# A helical minibinder against a YhgA-like protein

The starting design is a 66-residue minibinder that lays its first and third helices against a putative transposase YhgA-like domain-containing protein from Sphingobacterium. All structures and effects on binding described here are computed, not measured in a laboratory.

Target sequence: MQRRIKTSRYIEILSDFGWKHYFGREENKINLINFLNSLLEGEHIITDLHYANVEEDGEHSSERKVVFDLRCIGDGGEHFLVEMQLQNQDFFFDRAVTYTSRTISRLAKKGAEGNGYELPPVYFVAVLGFQLNKANDAKHYYSAKIVDQFDQEVLYEKLSYKMLVLPNFNKSKTELSTIMDQWMYLMKHLNEIDELPNYLDKRIFSRIFISESVV

Starting binder: MSEFERGFAALYEAIAMMVRAIRLVDAGDEEALERIKRELEERHGREYLEFLETVLQERREDLAAQ

Predicted structure:
Amino acid sequence: MQRRIKTSRYIEILSDFGWKHYFGREENKINLINFLNSLLEGEHIITDLHYANVEEDGEHSSERKVVFDLRCIGDGGEHFLVEMQLQNQDFFFDRAVTYTSRTISRLAKKGAEGNGYELPPVYFVAVLGFQLNKANDAKHYYSAKIVDQFDQEVLYEKLSYKMLVLPNFNKSKTELSTIMDQWMYLMKHLNEIDELPNYLDKRIFSRIFISESVV
Amino acid sequence: MSEFERGFAALYEAIAMMVRAIRLVDAGDEEALERIKRELEERHGREYLEFLETVLQERREDLAAQ
């Protein structure tokens, strides 16, 4: 029995390639730094980063069904695991925890050379094209750490999960008050690319940037 | 327009062109497809075209298997 693969699947593959090119090339590194700092506002600032070897992450990428992922290390030693998932996949949180746990385990082994298990900060950052399964929750941004369940105090600062839920971001262009708002607006509108009879359609471009005839 | 905005506009254009290429395969419009592939390489580089061509091949195989 043959399976028909929908055109939307291919559109997702092409979009994810574009994002990996935009964030993952050395000449475009400033874009990734700007994006990450927008999520770290009030918490941390990175001034530079370098890309980690993508081949180390190749194990189980098909199992995670992550179409786009990057691993980078900030100049303070922070590890960033950045991914974009436009299609809903079963067990998102389980897969995220598995991925970060494997990364942490490898980092702990390196630290053991100094007779300790001191870890660098680890940030998991996910841009999601689907809603999380939380009843009555329309949040577009989650920033989570290990907390005590009874008083909500942070118990461990060095492991952070940050999720951007694009379907829940509904601010208009005039309501963008932070750099993170601007990123979510841009990313969400990129996901709305359908088909362009004329690939130079300035109306779509203007909707995204409010920049009209100057272009 | 800032360099950030120009960079993002280029990303948007490249993805839109590749998406249209998928639609042109589905429509069987080979002449329009070749024009878009040529323009994609010219505007955005060989890496985009090479990736697009692998995806188009997979799409053609999927359509043929129906």

The binder's first helix runs along a largely hydrophobic surface, with F8, L11, Y12 and I15 facing target W19, Y22, L190 and I193. Its third helix covers target Y10, L14 and F17 and adds several hydrogen bonds. Each candidate is built from, and compared with, the best design so far, called the parent.

## The first helix and the surface around target L190

Y12→V + Y48→N comes out far behind in the prediction. Binder Y12 lies against target L190 and I193, whereas valine contacts F209 instead. At binder position 48, asparagine keeps target F17 but loses the contact and hydrogen bond with H21. Either lost ring could be responsible.

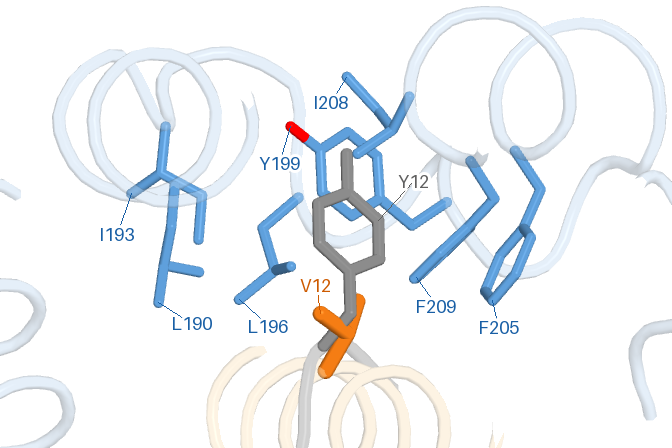
Y12→V near target L190, I193 and F209, with the old side chain gray, the new one orange and target residues blue. Throughout, dashed lines are the polar contacts of just the one model drawn; some don't hold up in repeat predictions, and the text doesn't count them.

With Y12→E + I15→L, predicted binding is weaker. The glutamate leaves target L190 and I193 for L200, while the leucine keeps L190 and trades G18 and I193 for L14. The binder shifts and its E13 forms a salt bridge with target R207, apparently too little compensation.

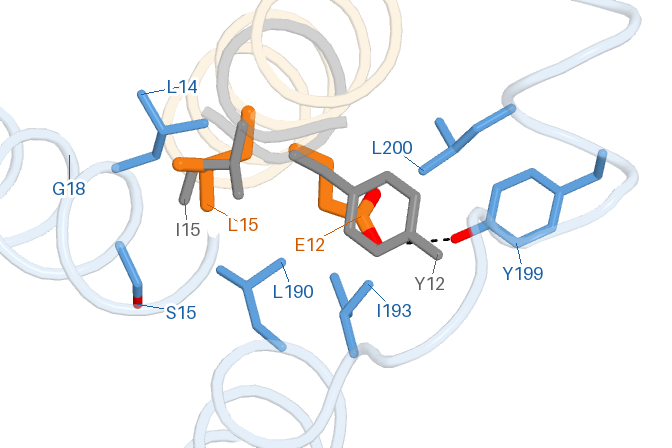
Y12→E + I15→L with target L14, G18, L190, I193 and L200.

E3→S + F8→I ranks far higher and becomes the parent. Binder position 3 has no steady target contact before or after. Isoleucine at position 8 keeps target W19 and Y22 and exchanges L186, L190 and F209 for F205, while binder Y12 gains a hydrogen bond to the backbone of target L186. A more compact hydrophobic residue may seat the helix better, though neither mutation is tested alone.

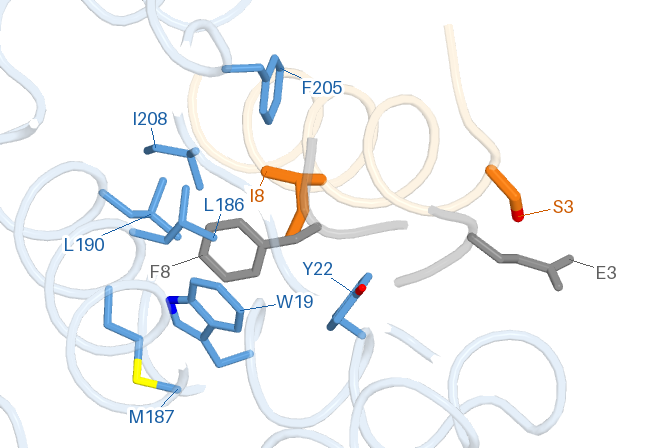
E3→S + F8→I with target W19, Y22, L186 and F205.

A9→Q is predicted to be tolerated, ranking about level with the parent, which is retained. Binder A9 touches target F205, and glutamine finds no lasting partner. The binder's Y12 hydrogen bond also disappears while its D62 gains target I5, so small contact changes need not move the ranking.

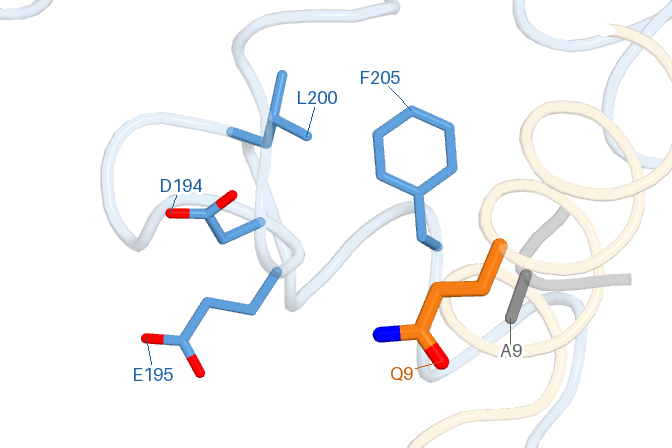
A9→Q beside target E195, L200 and F205.

I8→A + Y12→F is predicted to destabilize the complex greatly. Alanine only grazes target Y22 and L186, where isoleucine engages W19, Y22 and F205. Phenylalanine keeps target L190 but has no hydroxyl to offer the L186 backbone, and the binder shifts. Lost bulk and lost hydrogen bonding are both plausible causes.

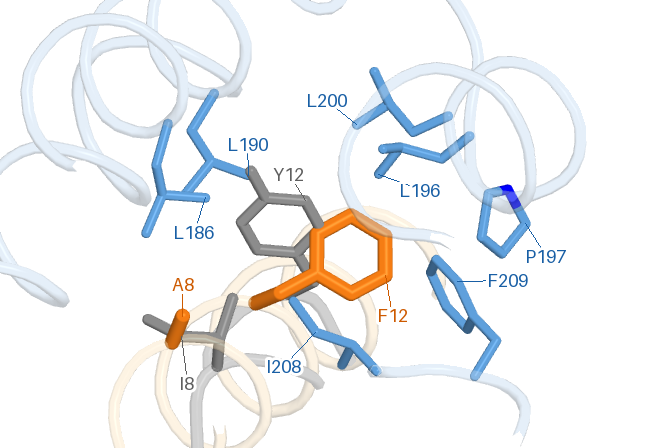
I8→A + Y12→F with target L186, L190, L200 and F209.

## Both helices, from target Y10 to L190

I15→Y + F51→M ranks far lower. In the parent, binder I15 fits against target G18 and L190, and F51 covers I13, L14 and F17. The candidate cannot be placed reliably, so its contacts are unknown. Tyrosine may be too bulky, or methionine a poor substitute for a broad ring.

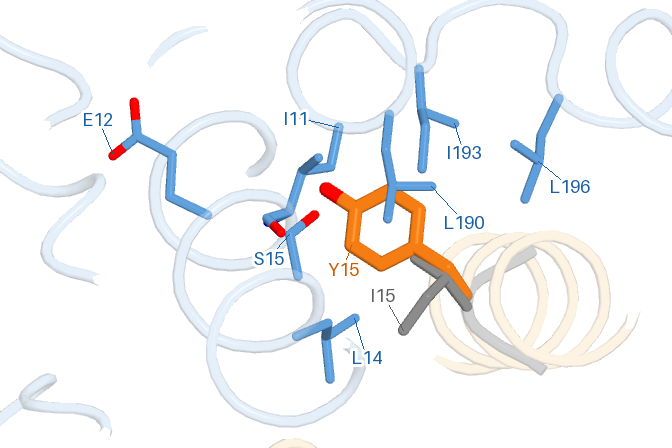
I15→Y overlaid on the parent's pose, near target L14, S15 and L190.

Predicted binding is much weaker with E58→M. Binder E58 forms a salt bridge with target R9 and rests against Y10. Methionine cannot pair with that charge, which may be why no dependable binding mode emerges.

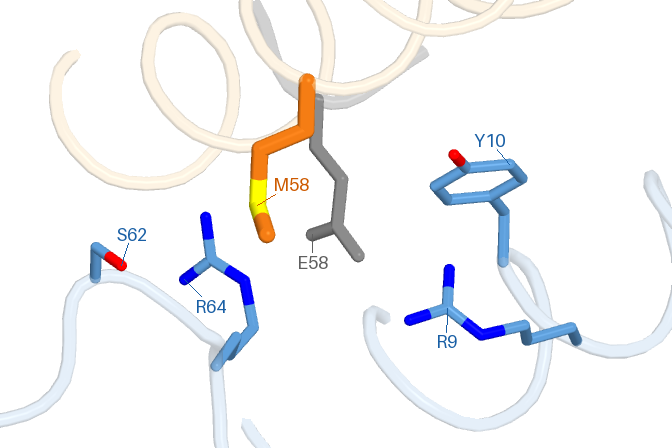
E58→M overlaid on the parent's pose, beside target R9 and Y10.

Y12→E, this time alone, comes out behind in the prediction. Glutamate still reaches target L190 and Y199 and adds F205, but the hydrogen bond to the L186 backbone is gone. A charged group probably suits these hydrophobic neighbors less well than the tyrosine ring.

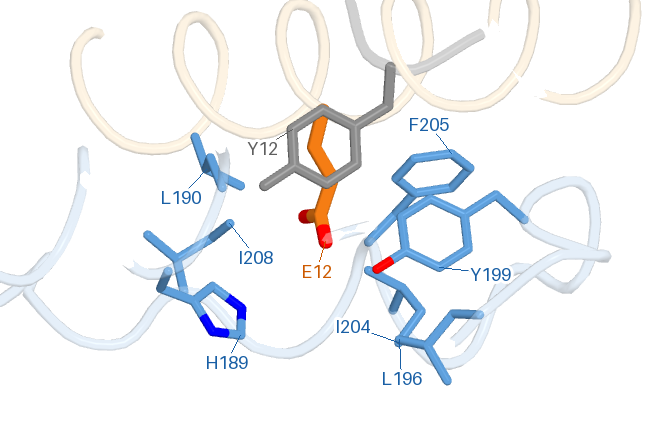
Y12→E among target L190, Y199 and F205.

R59→L is predicted to be very damaging. Binder R59 lies along target K6 and Y10, with a backbone hydrogen bond to the latter, and sits close to the like charges of R3 and K6. Leucine removes that possible repulsion, yet leaves the binder's position uncertain. Arginine's reach may matter more.

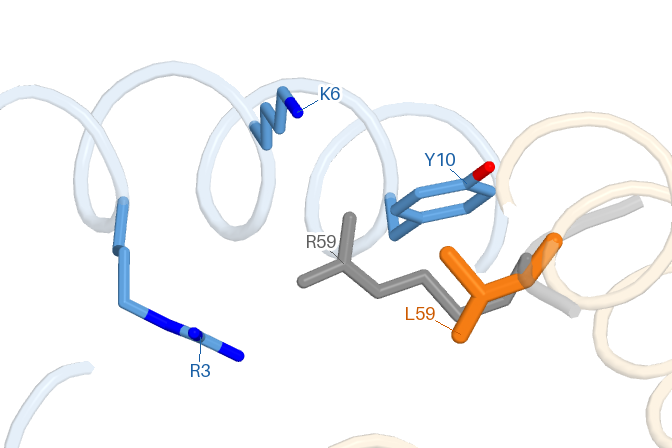
R59→L overlaid on the parent's pose, near target R3, K6 and Y10.

Y12→L + V55→M falls far behind the parent in the prediction, with no trustworthy placement. Leucine cannot make the tyrosine's hydrogen bond to target L186. Methionine puts a longer chain where binder V55 meets target Y10 and L14. The two effects cannot be separated.

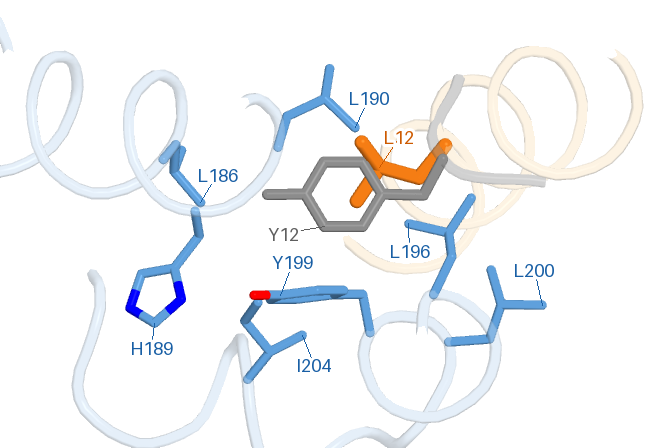
Y12→L overlaid on the parent's pose, near target L186, L190 and Y199.

## The region around target R3 and Y10

For D26→V, predicted binding is much weaker. Binder D26 forms a salt bridge with target R3, while valine makes no stable contact. The binder moves, and its E5 and I8 lose target F205 at the other end of the helix. The charge pair may therefore help hold the whole helix in register.

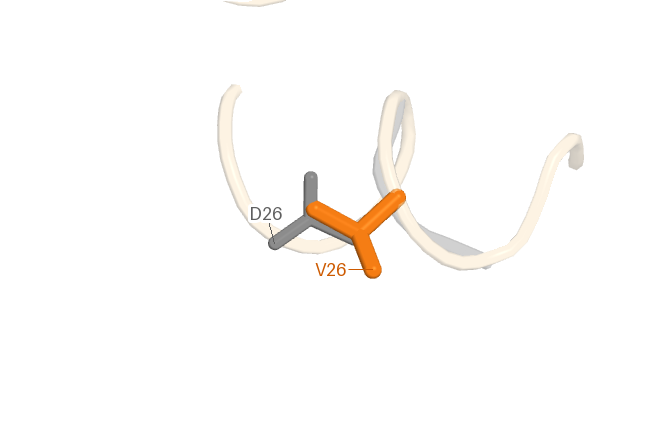
D26→V with the parent laid onto the candidate's pose and no target residue near enough to draw.

I22→A + V55→M ranks far lower and yields no convincing complex. Binder I22 and V55 both touch target Y10, and V55 also meets L14. Alanine may leave a gap, and methionine may crowd the site. Both candidates carrying V55→M fare badly, but each has a second mutation.

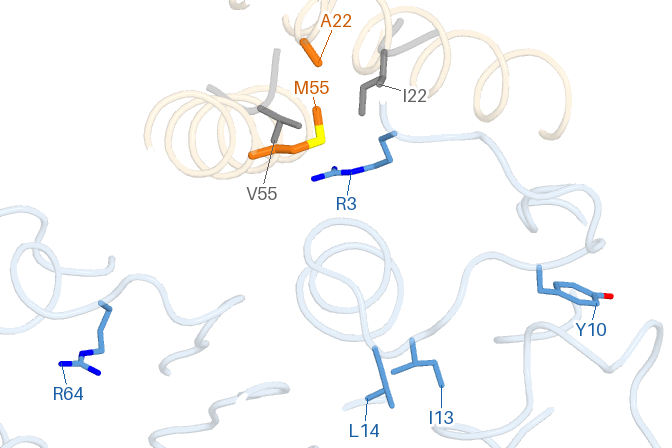
I22→A + V55→M around target Y10, I13 and L14.

R59→E is predicted to destabilize the complex severely. Glutamate might seem a natural partner for target R3 and K6, but the binder no longer settles into a clear position. As with leucine, losing the long arginine chain along target K6 and Y10 may be the cost. Charge alone does not explain this position.

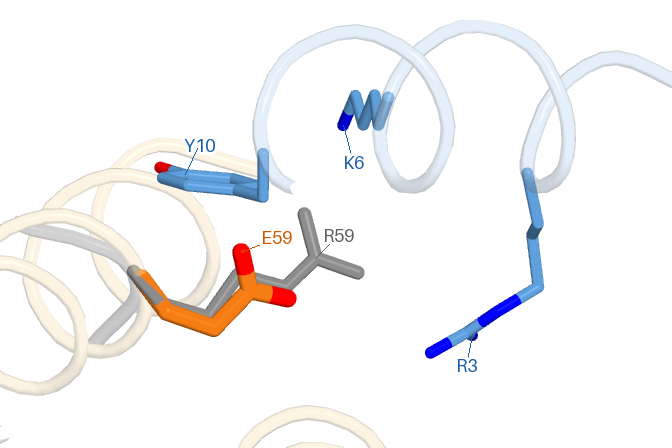
R59→E overlaid on the parent's pose, near target R3, K6 and Y10.

## The center of the first helix and its flanking contacts

L11→V + D62→I comes out far behind in the prediction, and its placement is unresolved. Binder L11 nestles among target G18, W19, Y22 and L190, which the shorter valine may not span. Isoleucine cannot reproduce the salt bridge from binder D62 to target R9 or its hydrogen bond to Y10.

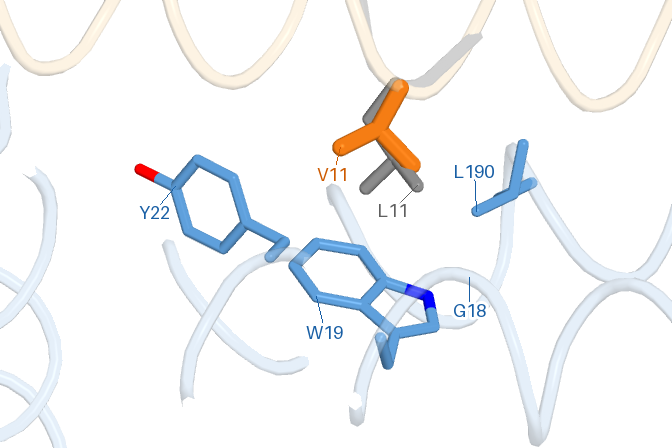
L11→V overlaid on the parent's pose, among target G18, W19, Y22 and L190.

L11→I + E58→N is also predicted to be highly damaging, again without a reliable model of the interface. Isoleucine matches leucine in size but, like valine, branches next to the backbone, which may fit the same pocket poorly. Asparagine, like methionine earlier, lacks the charge that pairs with target R9, and that alone could suffice.

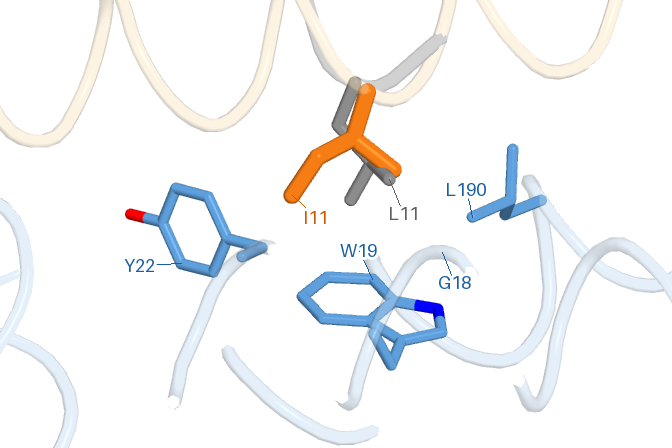
L11→I overlaid on the parent's pose, among target G18, W19, Y22 and L190.

I15→V is predicted to be advantageous and becomes the parent. Valine keeps target L190 and exchanges G18 for L14 and S15. Binder Y12 loses target Y199 but gains a hydrogen bond to the L190 backbone, and binder A16 gains target I193. Removing one methyl group may let the helix sit more snugly, consistent with the lower ranks of the pairs that place leucine or tyrosine here.

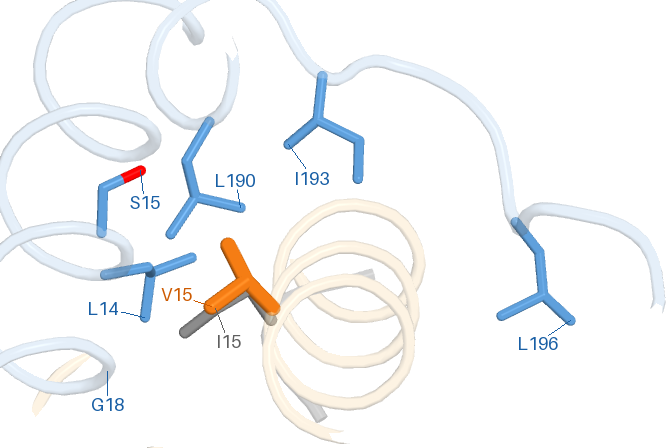
I15→V with target L14, S15, G18 and L190.

With A16→L + M18→I, predicted binding is much weaker and the pose is in doubt. Binder A16 sits against target loop residues I193 and L196, where leucine may lack room. Binder M18 touches target L14, which a shorter, branched isoleucine may reach less easily. Either could account for the result.

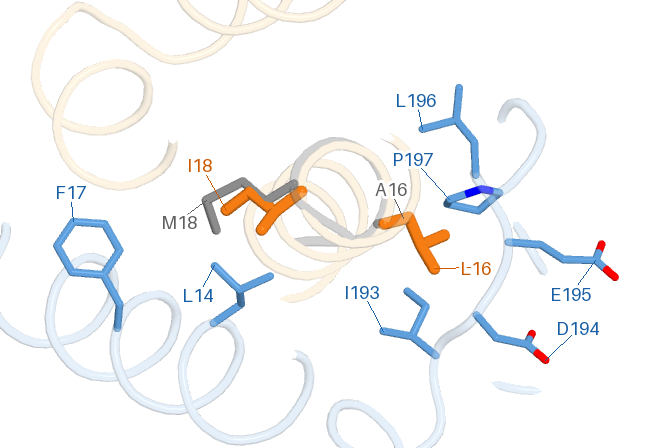
A16→L + M18→I overlaid on the parent's pose, near target L14, I193 and L196.

## The complete interface

The best design carries E3→S + F8→I + I15→V. It ranks far higher than the start, and its interface is predicted with confidence.

Final binder: MSSFERGIAALYEAVAMMVRAIRLVDAGDEEALERIKRELEERHGREYLEFLETVLQERREDLAAQ

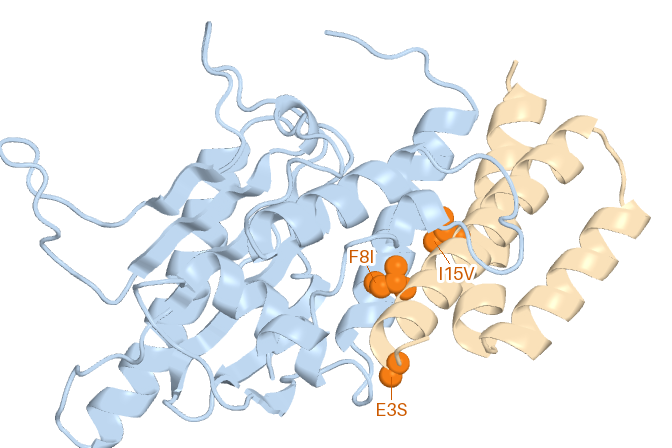
The final complex, with the target pale blue, the binder pale orange and side chains that differ from the start as orange spheres.

Along the first helix, the predictions favor closely fitted hydrophobic residues: isoleucine at binder position 8 against target W19, Y22 and F205, leucine at 11 in the neighboring pocket, and valine at 15 beside target L14 and L190. Position 12 favors tyrosine, which offers both hydrophobic contact and hydrogen bonds to the target backbone at L186 and L190. Binder I22, Y48, F51 and V55 cover the target's Y10, L14 and F17 surface, although the evidence for them, as for L11, comes only from paired mutations.

Near target R3, R9 and Y10, the predictions favor keeping binder D26, E58 and R59, even though D26 and E58 show no steady contacts in the final model. Position 9 accepts glutamine. The changes to avoid are hydrophobic replacements for those three charged residues, glutamate at 12 or 59 and, more tentatively, alanine at 8 or extra bulk at 15, 16 and 55.